# Designing a nanobody against a putative bacterial excisionase

The target, a putative excisionase from bacteria: MKYESHRSLLLRIPEVAAELRLARSSIYELIQAGELPVVRIGRALRIPRAGLEDWVERQRHEQSKR

The starting nanobody binder, numbered sequentially like the target: QVQLVESGGGSVQAGGSLRLSCAASGRTKSIYLAAWFRQAPGKERENVAVILFSSGRTYYAESVKGRFTISRDNAKNTVYLQMNSLKPEDTAVYYCAALVPDDSSGGIRWYLLYWGQGTQVTVSS

Predicted structure:
Amino acid sequence: MKYESHRSLLLRIPEVAAELRLARSSIYELIQAGELPVVRIGRALRIPRAGLEDWVERQRHEQSKR
Amino acid sequence: QVQLVESGGGSVQAGGSLRLSCAASGRTKSIYLAAWFRQAPGKERENVAVILFSSGRTYYAESVKGRFTISRDNAKNTVYLQMNSLKPEDTAVYYCAALVPDDSSGGIRWYLLYWGQGTQVTVSS
Repeated sequence: MKYESHRSLLLRIPEVAAELRLARSSIYELIQAGELPVVRIGRALRIPRAGLEDWVERQRHEQSKR
Repeated sequence: QVQLVESGGGSVQAGGSLRLSCAASGRTKSIYLAAWFRQAPGKERENVAVILFSSGRTYYAESVKGRFTISRDNAKNTVYLQMNSLKPEDTAVYYCAALVPDDSSGGIRWYLLYWGQGTQVTVSS
């Protein structure tokens, strides 16, 4: 079953920070480290939702192995 | 490099159906996701549907849920938008888009957004 309530293709940095409950600076660190994918649209940076979801899933698996 | 070519647009009466196709060529094995966007006159381009190539997960704008279906044919490198129960407000130019990794990263995972040229859909009442 797919959950499709309120999703855009590309998220703004503040939206990603809010969803992960992290500071914006932490999001930029994840981008710099290659942990989150990034797209440039004009002057704006966006994070593909699919990339955010992949990252979250990886963190779940890492935590469950503890 | 990816090239996207849309087809299947046209005129239809309200309540009708159309199927749009987006043929991808070039480095299609690296496509991360594909999407359909639309732009009506005087409005901003809006995302209509998304499909992730790895999982097959799909996402839809609220205005088209239950009426539009995005799908892909892996063998043909083609993405489809099945549009049913069309309304005059669906009149727009429809654009196919794809995200592809940029091979020139220095640690940052940059994606490139590719667009087709668009196909006109006109729904008359």

All structures and binding outcomes here come from computer prediction, and none was measured experimentally.

## Step 1: Y32R/R109H

Binder Y32, in CDR1, hydrogen-bonds to the backbone of target G51. Binder R109, in CDR3, rests against target G34 and P37 and forms a backbone hydrogen bond with V38, though its charge lies near that of target R58.

The pair is predicted to be severely damaging, and the starting design stays. The variant cannot be placed reliably on the target, so any relief of charge repulsion apparently fails to offset what is lost.

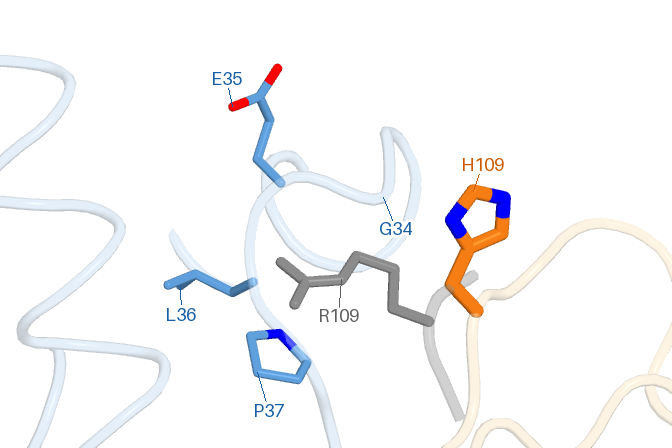
R109H near target G34, E35, L36 and P37, with the old side chain gray, the new one orange and target residues blue. These views use one predicted model apiece and draw its polar contacts as dashes; the text goes by what most predictions agree on, which may be fewer bonds.

## Step 2: Y32T/W110L

Binder Y32 again gives up the side chain that reaches target G51, while W110 in CDR3 loses a ring lying against target V38 and L45.

The predicted effect is strongly negative, with no dependable binding geometry. Threonine may be too short to reach G51, and leucine offers less nonpolar surface than tryptophan.

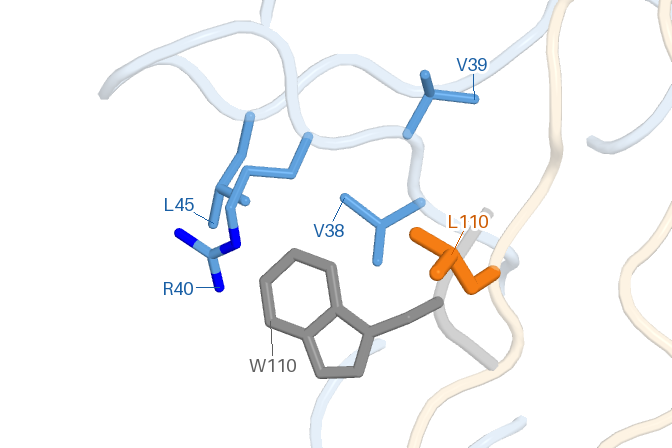
W110L beside target V38, V39, R40 and L45.

## Step 3: L52F/R57W

Both changes put aromatic rings into CDR2, where binder L52 contacts target A50 and binder R57 forms a salt bridge with target E53.

They are predicted to be damaging, and the variant's placement is uncertain. Tryptophan cannot form the salt bridge, and the added bulk may fit poorly.

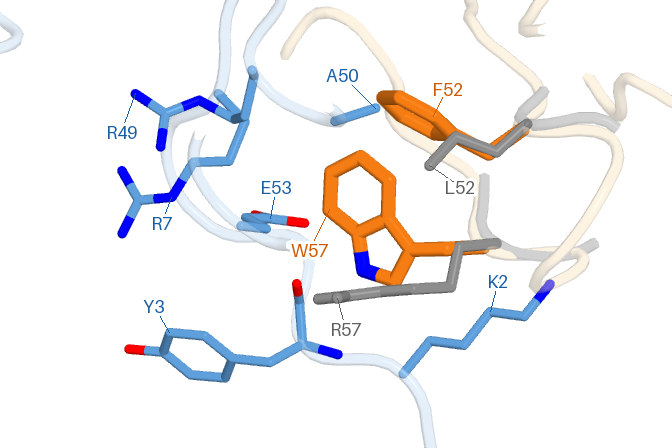
L52F/R57W overlaid on the earlier pose, near target R7, R49, A50 and E53.

## Step 4: T58G/G107S

Binder T58, in CDR2, has no consistent target contact. G107, in CDR3, only grazes target Q32, A33 and G34.

These changes are predicted to be tolerated, without a gain, so neither is kept. S107 adds a hydrogen bond to the backbone of target Q32. At a loop edge, such a bond may be worth little more than the bond to water it replaces.

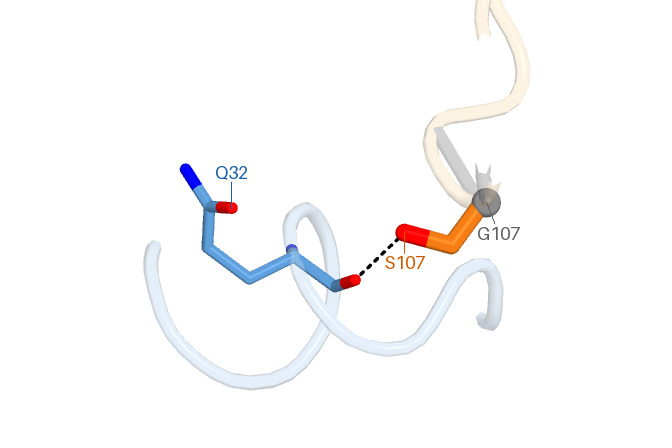
G107S beside target Q32.

## Step 5: G107L/R109L

Leucine replaces both binder G107, which skims target Q32 to G34, and R109, which lies along target G34 and P37.

The predicted effect is sharply negative, and no trustworthy pose emerges. A branched side chain may follow this surface less well than arginine's long, flexible one, though losing glycine could also strain the loop.

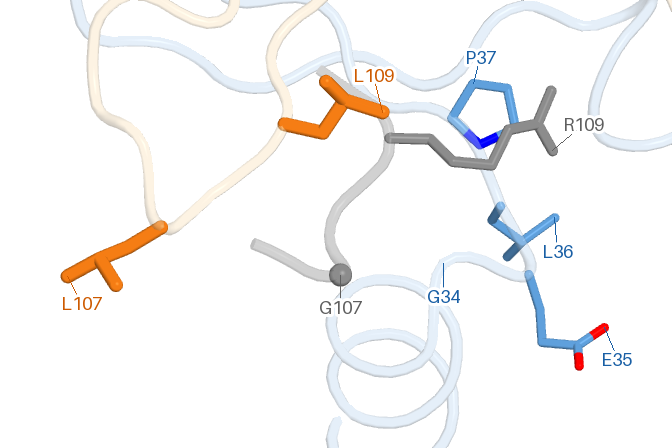
G107L/R109L near target G34, E35, L36 and P37.

## Step 6: Y32Q/Y111R

Binder Y32 bonds to target G51. Y111, in CDR3, sets its ring against target P37 and pairs its backbone with V38.

Replacing both tyrosines is predicted to be highly damaging, leaving the binding mode unresolved. Aromatic rings stack well on proline, and the flexible, polar replacements probably supply no equivalent surface.

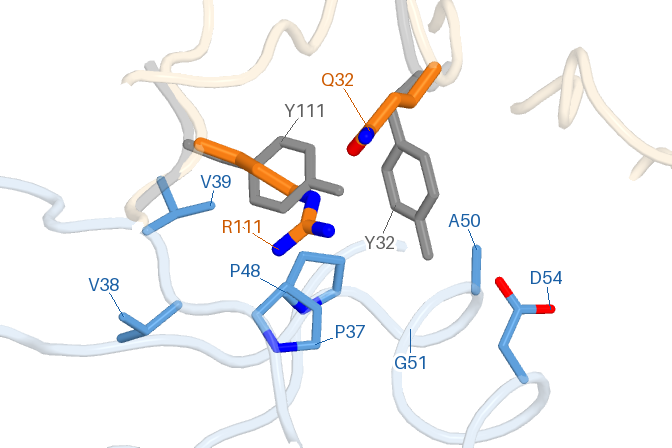
Y32Q/Y111R overlaid on the earlier pose, near target P37, V38, P48, G51 and D54.

## Step 7: R109Y/Y111S

Binder R109 and Y111 both touch target P37, and both form backbone hydrogen bonds with target V38.

The predicted effect is negative, with no reliable pose. The new residues could in principle make the same backbone bonds, which suggests that side chains help hold this stretch in place.

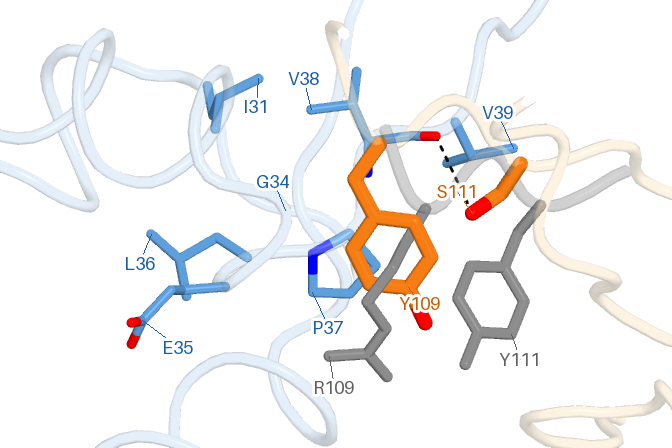
R109Y/Y111S near target G34, P37, V38 and V39.

## Step 8: R109V/L113W

Binder R109 runs over target G34 and P37, while L113, later in CDR3, meets target I41.

This combination is predicted to be very damaging, and its position on the target is unclear. Valine may fall short, or tryptophan may crowd I41. Histidine, leucine, tyrosine and valine at 109 have all accompanied losses, though always alongside another change.

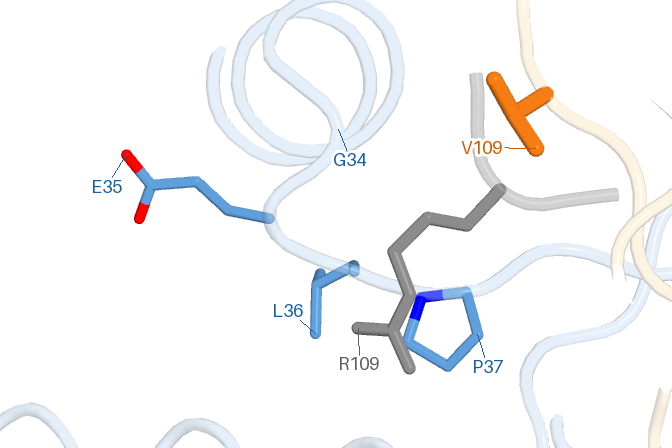
R109V near target G34, E35, L36 and P37.

## Step 9: Y59P/L99H

Binder Y59, in CDR2, leans on target E53 and hydrogen-bonds to it. L99, in CDR3, contacts target V39 and P48.

The predicted effect is heavily negative, and the variant finds no convincing placement. Proline may distort the binder's strand, while histidine brings polarity to a nonpolar patch. The starting design remains the best design so far.

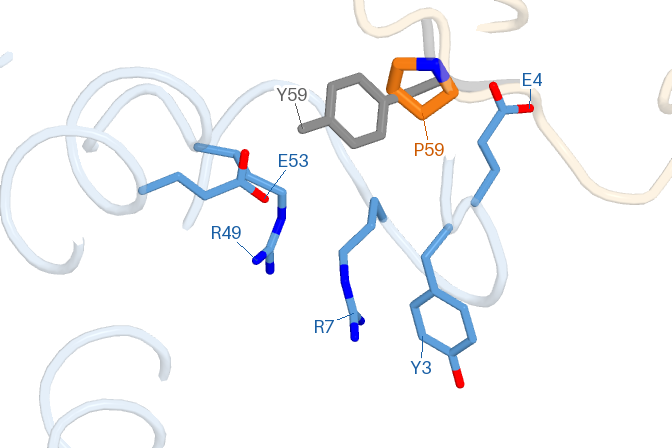
Y59P overlaid on the earlier pose, near target Y3, R7, R49 and E53.

## Step 10: S30N/L112E

Neither binder S30, in CDR1, nor L112, in CDR3, touches the target consistently.

The pair is predicted to be strongly advantageous and becomes the best design so far. Neither new residue makes a steady contact either, so direct contacts do not explain the gain. The changes might favor a suitable loop shape, or E112 might complement the arginine-rich target from a distance. Their contributions cannot be separated.

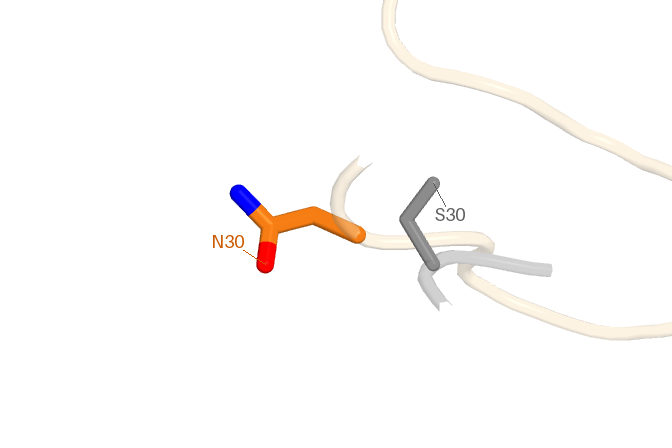
S30N, with no target residue close enough to be drawn.

## Step 11: Y59H/Y111F

In the design carrying N30 and E112, binder Y59 touches target R7 and E53 and hydrogen-bonds to E53. Binder Y111 still lies on target P37 and pairs with V38.

The changes are predicted to be tolerated, with no net gain, and are left behind. F111 preserves both interactions, suggesting that the ring matters more than its hydroxyl. H59 loses steady contact at little apparent cost.

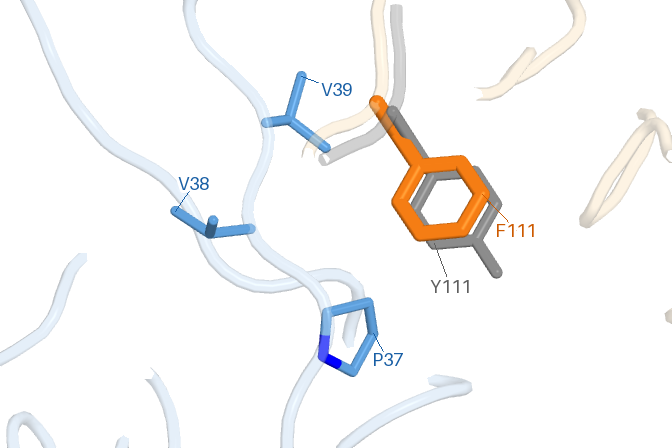
Y111F beside target P37, V38 and V39.

## Step 12: G107I/Y111S

Binder G107 brushes target Q32 to G34, and Y111 supplies the ring over target P37 and a backbone bond to V38.

The predicted effect is negative, so the pair is dropped. The binder shifts: I107 only grazes target Q32, and S111 skims P37 to R40 without the backbone bond. Binder Y32 loses target P48 and G51, and new contacts from binder L33 and F37 do not compensate. Losing the ring is a plausible cause, consistent with step 7.

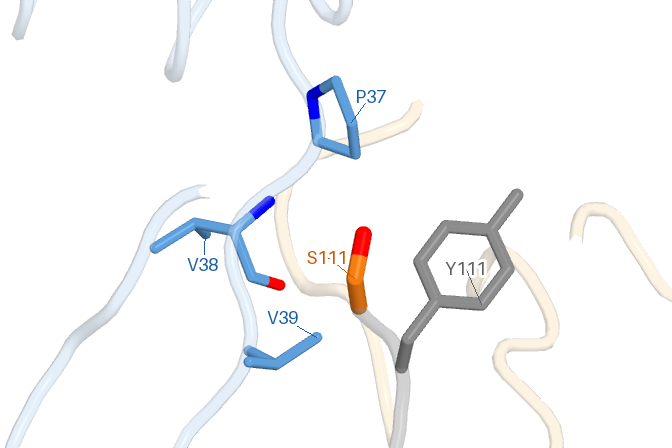
Y111S beside target P37, V38 and V39.

## Step 13: G107E/I108L

Next to the lightly touching G107, binder I108 nestles against target I31 and Q32.

These changes are predicted to be damaging and are not kept. E107 has no steady contact, and L108 loses target I31 and scarcely reaches Q32. Although binder Y111 gains a backbone bond with target R40, isoleucine's particular shape may matter more. The new charge could also contribute.

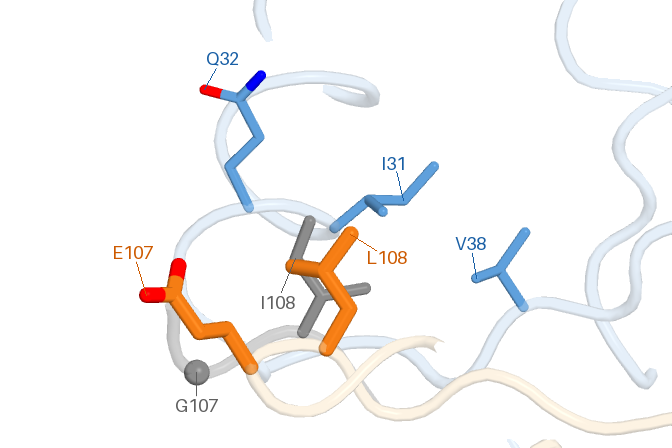
G107E/I108L near target I31, Q32 and V38.

## Step 14: Y59W/Y111W

Tryptophan replaces binder Y59, which contacts target R7 and E53, and Y111, which contacts target P37 and V38.

The predicted effect is negative, and the best design so far stands. W59 keeps only target R7. W111 retains its contacts and extends to target P48, while binder Y32 loses P37, P48 and its bond to G51, touching A50 instead. The larger ring at 111 probably displaces Y32, trading one residue's contacts for another's.

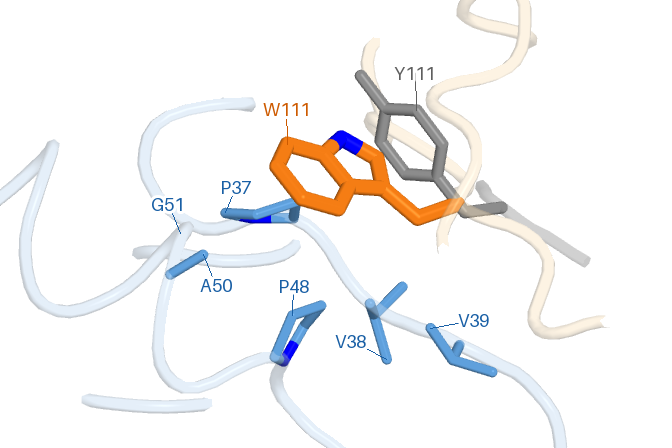
Y111W near target P37, V38, P48, A50 and G51.

## Step 15: L33T/Y59D

Binder L33, in CDR1, touches target L9, and Y59 engages target R7 and E53.

The pair is predicted to be tolerated, with no advantage, and is not carried forward. T33 only grazes L9, D59 loses steady contact, and binder V50 and L52 lose target L9 and A50. Binder N47, R57 and L99 gain contacts with target S8, E53 and L10, respectively, so this side of the interface seems able to rearrange.

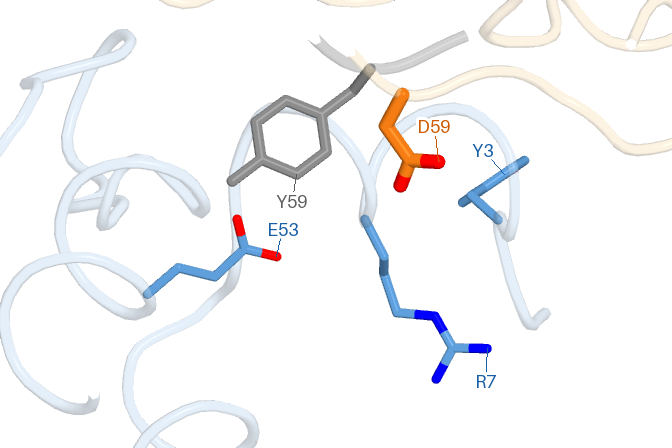
Y59D near target Y3, R7 and E53.

## Step 16: L52N/S55N

In CDR2, binder L52 rests against target A50, while S55 has no consistent contact.

The changes are predicted to be advantageous, and they join N30 and E112 in the best design so far. Both asparagines hydrogen-bond to target D54, and binder L33 takes up contact with A50. Amide donors suit an aspartate's carboxylate, so the pair likely adds polar bonding while A50 stays covered. Neither change is tested alone.

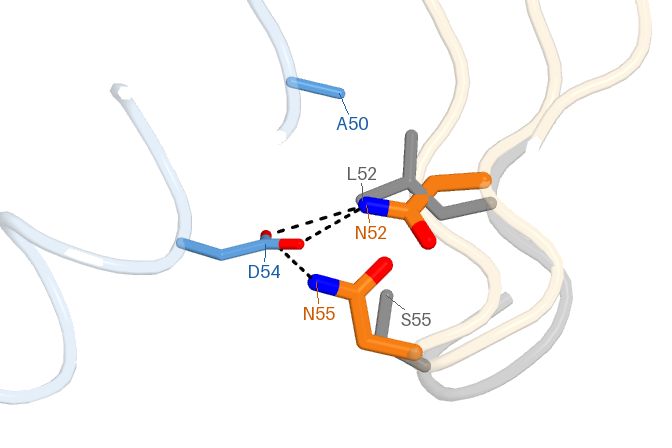
L52N/S55N beside target A50 and D54.

## Step 17: S104E/G107R

Binder S104, in CDR3, has no steady target contact, and G107 skims target Q32 to G34.

The predicted effect is neutral, so neither change is kept. R107 lies against target A33, while E104 makes no lasting contact. Position 107 apparently has room for a long, flexible side chain but gains little from it.

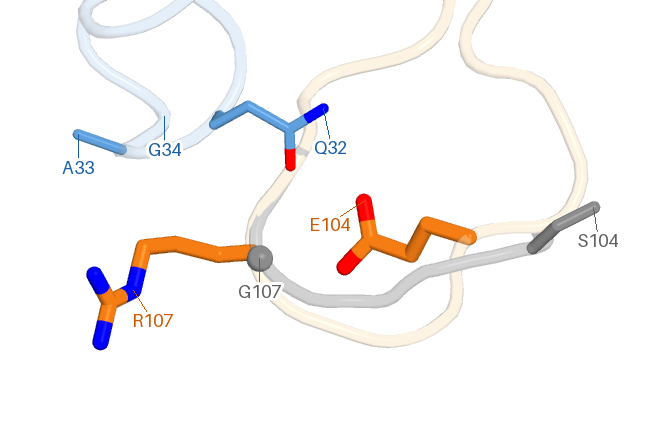
S104E/G107R near target Q32, A33 and G34.

## Step 18: K29S/G107R

Binder K29, in CDR1, does not contact the target steadily, and G107 again starts with only a light touch on target Q32 to G34.

This pair is predicted to be tolerated, with no improvement, and is set aside. S29 makes no steady contact, R107 merely brushes the same residues as glycine, and binder Y59 loses target R7. The A33 contact of step 17 therefore seems marginal.

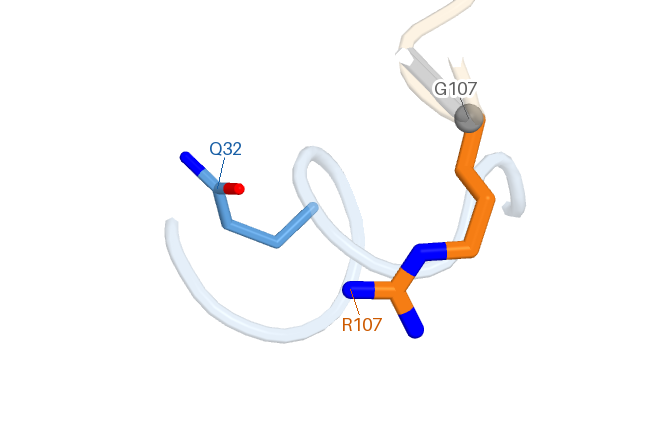
G107R beside target Q32.

## What this target wants from a binder

The best design overall comes from step 16. It carries S30N/L52N/S55N/L112E and is predicted to bind far better than the start, with a confidently modelled interface.

Its sequence: QVQLVESGGGSVQAGGSLRLSCAASGRTKNIYLAAWFRQAPGKERENVAVINFSNGRTYYAESVKGRFTISRDNAKNTVYLQMNSLKPEDTAVYYCAALVPDDSSGGIRWYELYWGQGTQVTVSS

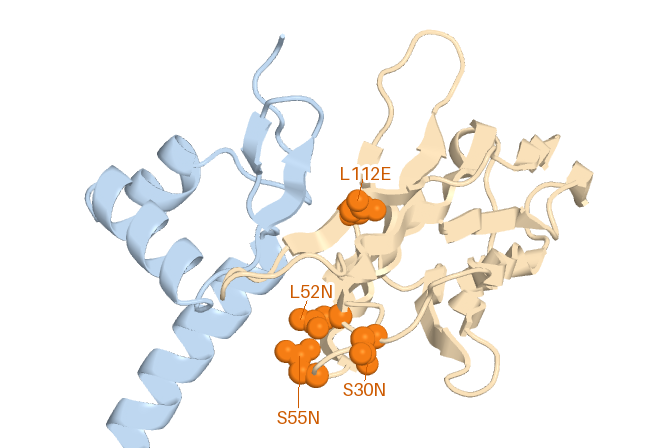
The final complex, with the target pale blue, the binder pale orange and the side chains that differ from the start as orange spheres.

The predictions favor keeping the CDR3 stretch that follows the target's strand. Binder I108 meets target I31 and Q32, R109 covers G34 and P37, and W110 lies against V38, R40 and L45. The backbones of R109 and Y111 pair with target V38. Position 111 appears to want a ring the size of tyrosine or phenylalanine, and no variant replacing R109 holds up, despite the nearby target R58.

Around this core, the modelled interface uses nonpolar side chains: binder L99 on target V39 and P48, L113 on I41, L33 on A50, and framework F37 with CDR2 V50 on L9. Binder Y32 combines ring contacts on target P37 and P48 with hydrogen bonds to G51 and D54.

On the target's acidic helix, the predictions favor hydrogen-bond donors, with binder N52 and N55 facing D54. Binder R57 forms a salt bridge there with target E57. The N30/E112 pair is also worth keeping, though contacts do not explain its benefit.

Binder positions 59 and 107 accept some substitutions without a predicted gain. The predictions argue against removing the rings at 32, 110 or 111, enlarging 111 to tryptophan, reshaping I108 or making 99 polar. Because every change came with a partner, these remain inferences about individual positions.